Mutating a minibinder against a Planktothrix serta protein

The target is a putative restriction endonuclease domain-containing protein from Planktothrix serta.

Target sequence: MADMKADIEVLDIYYYPDVIVTCDPRDREFQYFKRYPKLIIEVISPGTEGFDRGKKFEDYRHLDTLKEYVLIAQDRSSVECFRKNSEGLWVLYPYSSGQEIYLESLDFRCSINDIYEDVEFQVTT

Starting binder: MKYRLILKLLNEEGEEEEVFEFEYESEEEGEVTVQELKDGAVVIFRFPNGMEIIFRPKKGRIRIEYEKLN

Predicted complex (target, then binder):
Amino acid sequence: MADMKADIEVLDIYYYPDVIVTCDPRDREFQYFKRYPKLIIEVISPGTEGFDRGKKFEDYRHLDTLKEYVLIAQDRSSVECFRKNSEGLWVLYPYSSGQEIYLESLDFRCSINDIYEDVEFQVTT
Amino acid sequence: MKYRLILKLLNEEGEEEEVFEFEYESEEEGEVTVQELKDGAVVIFRFPNGMEIIFRPKKGRIRIEYEKLN
Repeated sequence: MADMKADIEVLDIYYYPDVIVTCDPRDREFQYFKRYPKLIIEVISPGTEGFDRGKKFEDYRHLDTLKEYVLIAQDRSSVECFRKNSEGLWVLYPYSSGQEIYLESLDFRCSINDIYEDVEFQVTT
Repeated sequence: MKYRLILKLLNEEGEEEEVFEFEYESEEEGEVTVQELKDGAVVIFRFPNGMEIIFRPKKGRIRIEYEKLN
């Protein structure tokens, strides 16, 4: 069962996110789970979107170190970044085609078009 | 040290049609180390500044490529 978990210790549950970023030295001692992530990214599909946006995000918010939670749509050019502000509130920053994403946890910027480069979607009109 | 990490999304047919590129720069001396678990199901990048980026490429969804930049 060697897989990488995001361990939500206070709830006694865990998830398997697509990307975990951690800068906490306490996480260096754990080989198969991380407890102090700074950023979590989930690539979502229509079948998982409701859970990833709802209950899973609610559970992840119990991680005091988490600053950003990112949802990357698999079937459309859509990235949603939920970022925790200095008051502890989670603010949604939605990004779509033609916009530039900013991931504060990584000090990283790129065009949404670069994320979906070489992907052809049906144009919805 | 600069690294370019490339994230590719796989379509339903398993083709690599999406590329997400970003450059990450660390000012600390040392090299980024890469560890794989579960035959590549988990890829861990460990940066000299203590940051870890962990990817779980799910079957049929994400592939990750990286290269060291000079």

All structures and outcomes here come from computed predictions of the interface, not from measurements of binding.

The first candidate carries F22I, Q35L and E52A, and comes out far behind the starting baseline in the prediction. Originally, F22 rests against target F108, Q35 grazes target Q31, and E52 pairs its backbone with target T22 while forming a salt bridge with target K34. The candidate has no reliable pose, but losing the ring and the charge could both matter.

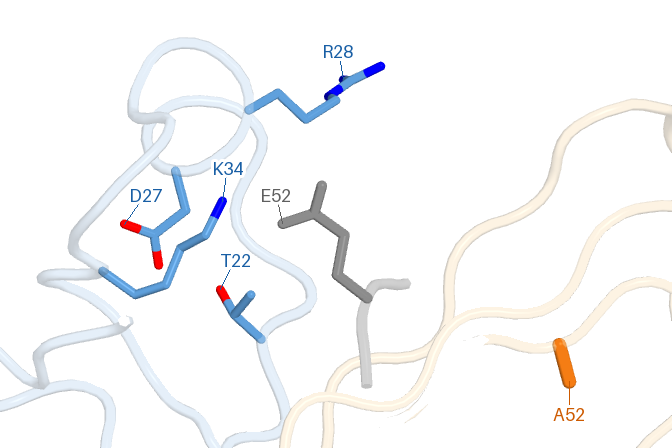
E52A on the earlier pose near target T22, D27, R28 and K34, with the old side chain gray, the new orange and target residues blue. Here and below, any dashes link polar atoms that lie close in one sampled model; the description keeps to bonds found in a majority of the models.

F55R with I62N comes out behind. Baseline F55 lies against target V19, while I62 has no stable partner. No dependable pose emerges, though arginine plausibly suits the nonpolar valine poorly.

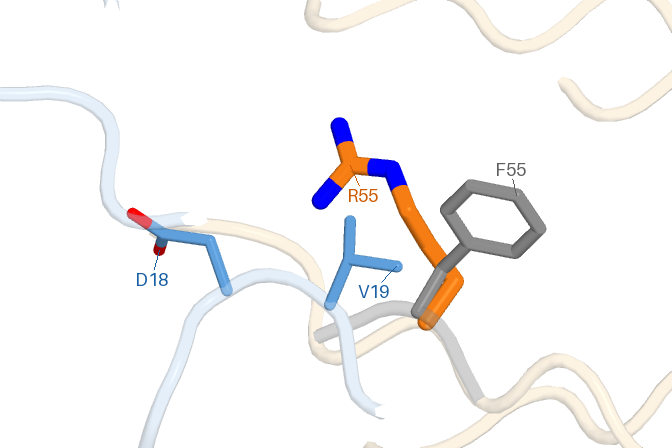
F55R beside target D18 and V19.

The prediction puts V42I with I54Q behind. In the baseline, V42 contacts target D3 and M4, and I54 nestles among target M4, I20 and K34. The candidate's placement is uncertain; a polar amide may disrupt this largely hydrophobic packing.

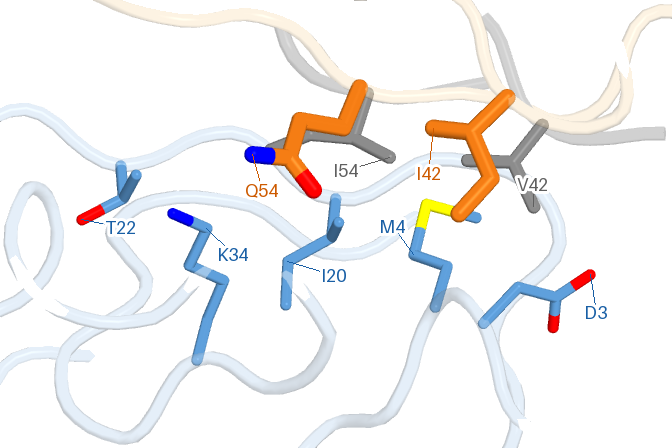
I54Q and V42I with target D3, M4, I20, T22 and K34.

L37D and M51Y together fall behind. L37 ordinarily meets target Y32, and M51 meets target V21 and C23. Without a trustworthy pose, one can only infer that a charge or a rigid ring fits these patches less well.

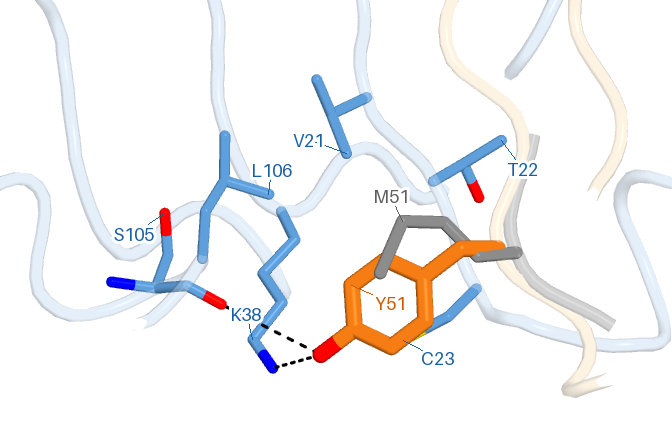
M51Y near target V21, C23 and L106.

A candidate with V19T, E52T and K58L lands far behind. Binder V19 only skims target D114 through E117, but E52 and K58 form salt bridges with target K34 and D18, respectively. Removing both charges is a possible cause, although the new pose is unresolved.

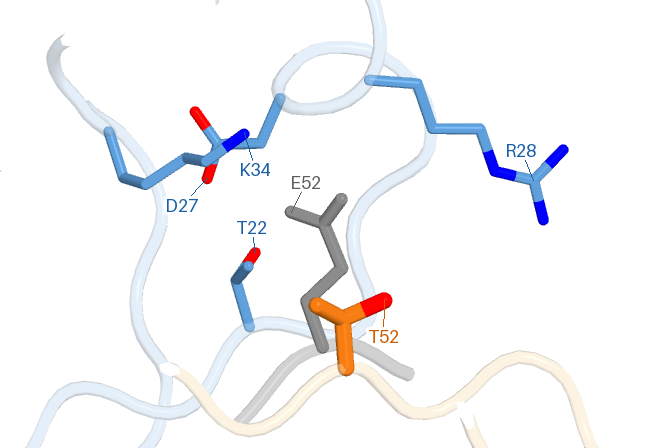
E52T near target T22, D27, R28 and K34.

E17R with Q35E comes out ahead and becomes the baseline. Binder position 17 trades glancing contacts with target D118 and V119 for equally light ones with Q74 and D75, and position 35 leaves target Q31. The binder shifts, bringing L9 against target V43 and giving L10 a backbone hydrogen bond to target Q74. Arginine may suit this acidic neighborhood better, but its effect is not isolated.

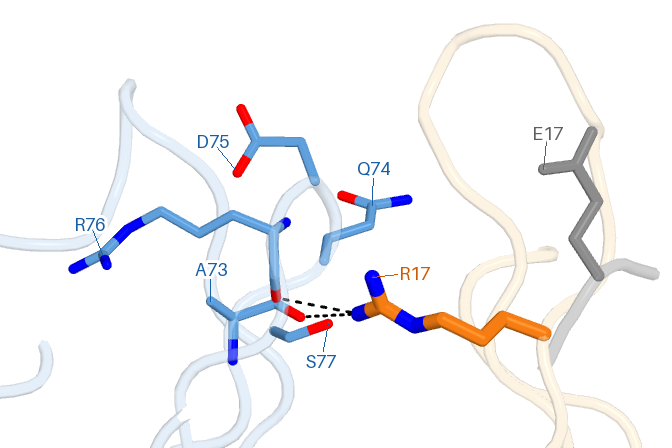
E17R on the new pose, near target Q74 and D75.

F47I plus K58P falls far behind. Neither position holds a stable target contact before or after, so direct contacts do not explain this. The pose moves and loses the recent contacts with target V43 and Q74, perhaps because the binder's core or loop changes shape.

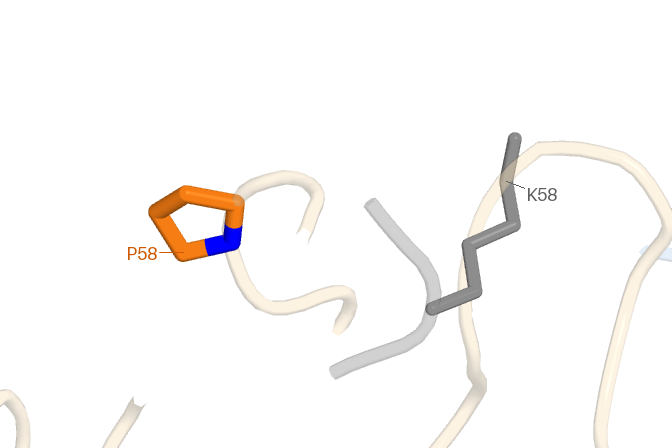
K58P on the new pose, with no target residue close enough to draw.

With L10K and F22Y, the design comes out behind. Position 10 loses its backbone hydrogen bond to target Q74, and the ring at 22 moves from target F108 and F121 to L106. Either rearrangement could account for the setback.

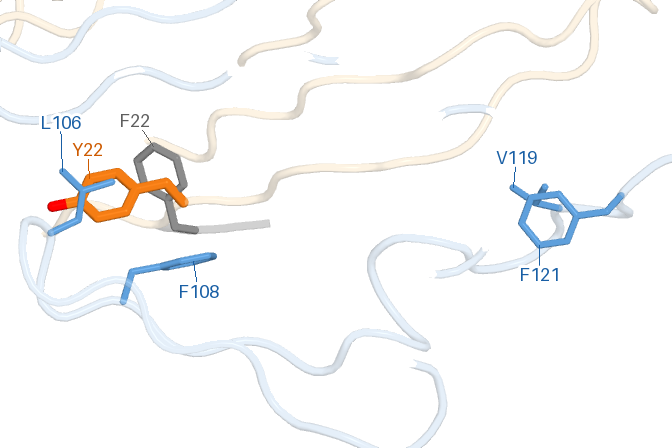
F22Y among target L106, F108, V119 and F121.

E21H with V42R comes out about level, and the baseline stays. H21 packs against target I115, replacing a glutamate uncomfortably near target D118. R42 keeps target M4, gives up D3 and hydrogen-bonds to the target Q31 backbone. Losses in the shifted pose, including the bond to target Q74, may offset the gains.

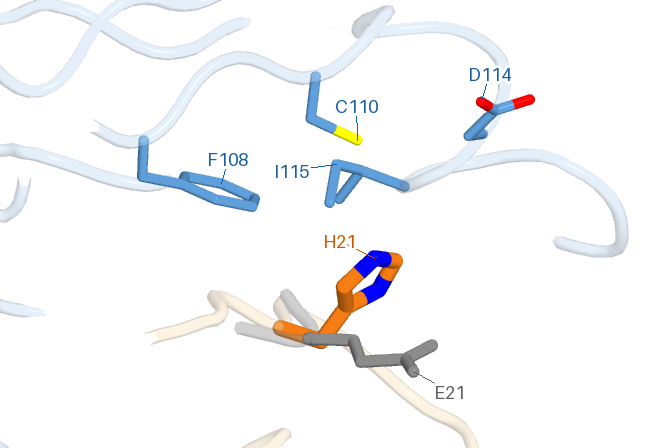
E21H on the new pose, near target F108, C110, D114 and I115.

R17E, E35Q and I62L leave the candidate behind. Position 17 loses its light touch on target Q74 and D75, position 35 remains unengaged, and L62 lacks the packing that I62 now makes with target D18 and V43. Reversing the earlier pair of mutations may be explanation enough.

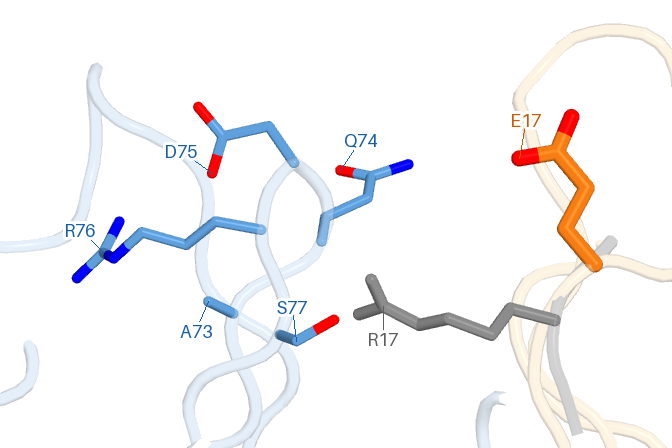
R17E beside target A73 through S77.

L10I with E18I is roughly even with the baseline and is not kept. I10 only brushes target Q74, without the hydrogen bond, and position 18 exchanges packing against target Y16's distant counterpart Y116 for a faint contact with I115. These thinner contacts do not explain the tie.

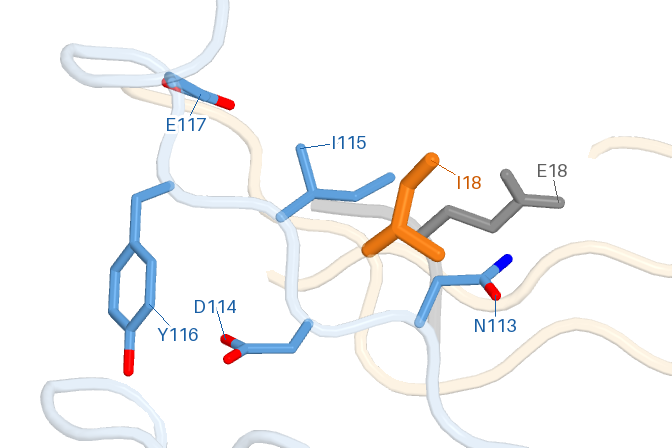
E18I beside target N113 through E117.

L10I with V42I comes out ahead, and both mutations are carried forward. Here I10 preserves the bond to target Q74, while I42 retains target D3 and M4 and also reaches Y32. In the adjusted pose, binder V19 meets target I72. Isoleucine's extra carbon at 42 may fill the site better, which would implicate I54Q in the earlier setback with V42I.

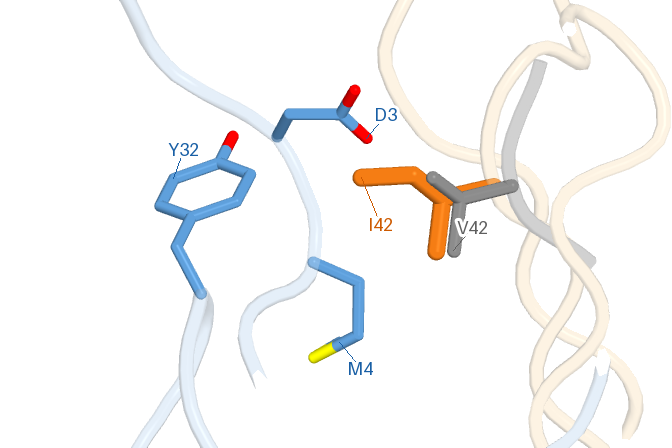
V42I with target D3, M4 and Y32.

The prediction places L9A with K68R ahead, making this the baseline. A9 gives up leucine's packing against target V43 and Q74 and just grazes I72; position 68 has no lasting contact either way. Elsewhere, binder F20 gains target L106 and binder M51 gains target C110. A smaller residue at 9 may let other side chains settle closer.

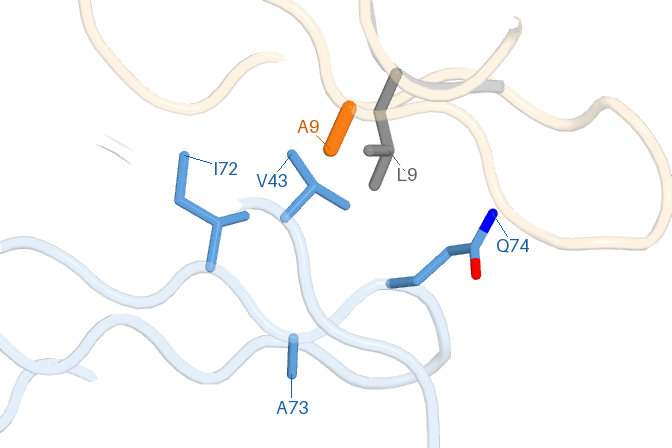
L9A near target V43, I72, A73 and Q74.

F55D with I62R comes out far behind. Packing by F55 against target V19 and by I62 against target D18 gives way to marginal contacts. The binder shifts, losing the hydrogen bonds from I10 to target Q74 and from R17 to the target A73 and R76 backbones. Aspartate at 55 probably fits badly beside a valine and another aspartate.

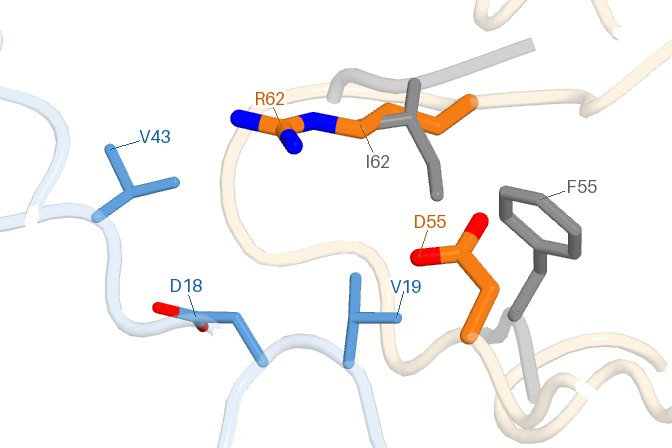
I62R and F55D on the new pose, with target D18, V19 and V43.

Y24F, R61K and I62S together move ahead, and all join the baseline. Position 24 loses a slight contact with target R109, and K61 gives up arginine's hydrogen bond to the target V43 backbone. S62, however, hydrogen-bonds to target D18, where isoleucine merely packed, and contacts target V43. Binder N11 and E15 also gain target Y116. A small hydroxyl is a plausible partner for the carboxylate, though the mutations cannot be credited separately.

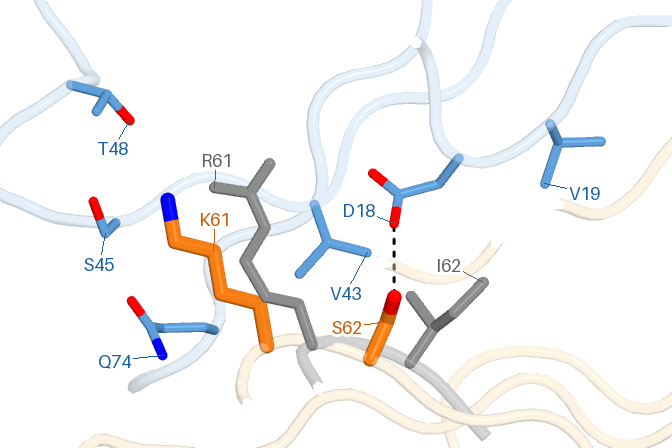
R61K and I62S near target D18, V43, S45, T48 and Q74.

Combining I10V, R17N and F22Y puts the design far behind. V10 keeps the bond to target Q74, and Y22 still meets target F108. N17, by contrast, loses arginine's hydrogen bonds to target A73, R76 and Y116 and its packing against D114. Asparagine is probably too short to span this site.

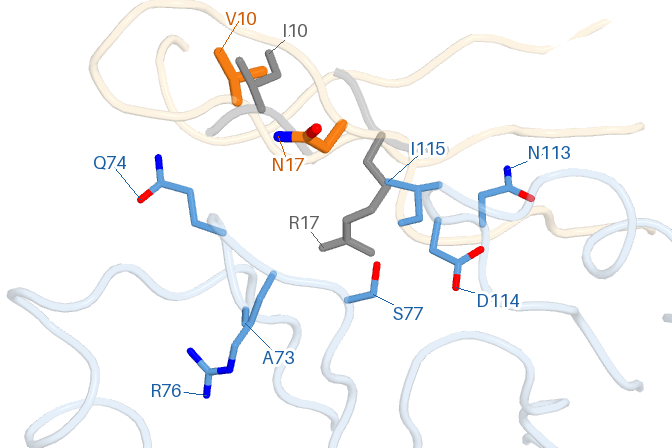
R17N and I10V near target A73, Q74, R76 and D114.

R17E, E18R and F20W come out far behind. E17 loses the arginine network, and position 18 swaps a backbone hydrogen bond to target N113 for packing against target Q74, Y116 and V119. W20 moves to target V43 and I115, leaving the pocket of target I72, I101, L103, F108 and C110 that F20 fills. Charge reversal and a larger ring may both displace the binder.

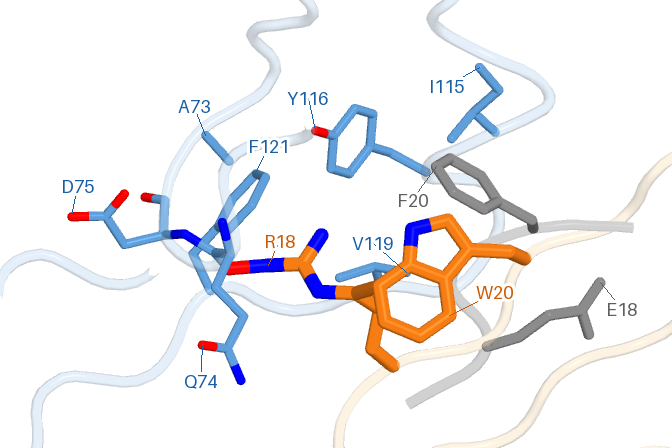
F20W and E18R on the new pose, near target Q74, I115, Y116 and V119.

The best design carries L9A, L10I, E17R, Y24F, Q35E, V42I, R61K, I62S and K68R. It comes out far ahead of the start, with a confidently predicted interface.

Final binder: MKYRLILKAINEEGEEREVFEFEFESEEEGEVTVEELKDGAIVIFRFPNGMEIIFRPKKGKSRIEYERLN

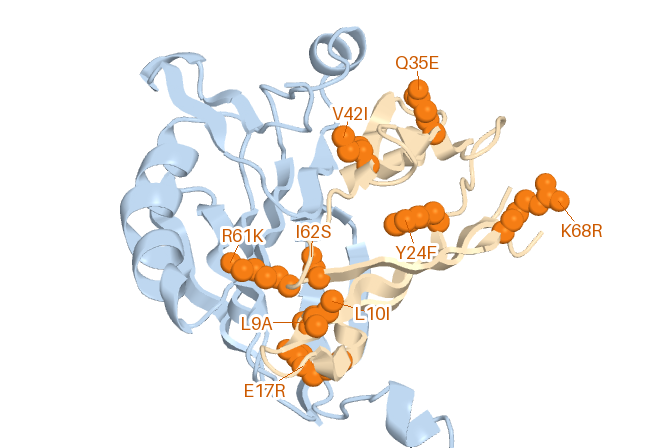
The final complex, with the target pale blue, the binder pale orange and side chains that differ from the start as orange spheres.

The predictions favor a binder whose residues 52, 54 and 56 pair backbones with target T22, I20 and D18. Along this stretch, nonpolar M51, I53, I54 and F55 cover target M4, V19, I20, V21 and C23. Complementary charges flank them: binder E52 faces target R28 and K34, R56 faces target D3, and K58 faces target D18 and E42.

Beyond that strand, they favor phenylalanines at binder positions 20 and 22 for the hydrophobic patch around target F108, and a long hydrogen-bond donor, arginine, at 17. Aliphatic residues at 37 and 42, small residues at 9 and 62, and a backbone hydrogen bond from position 10 to target Q74 complete the modelled interface. They disfavor charge at 37 or 55, a polar residue at 54, larger rings at 20 or 22, proline at 58, and loss of R17 or E52. Because every candidate combines mutations, each of these preferences remains an inference.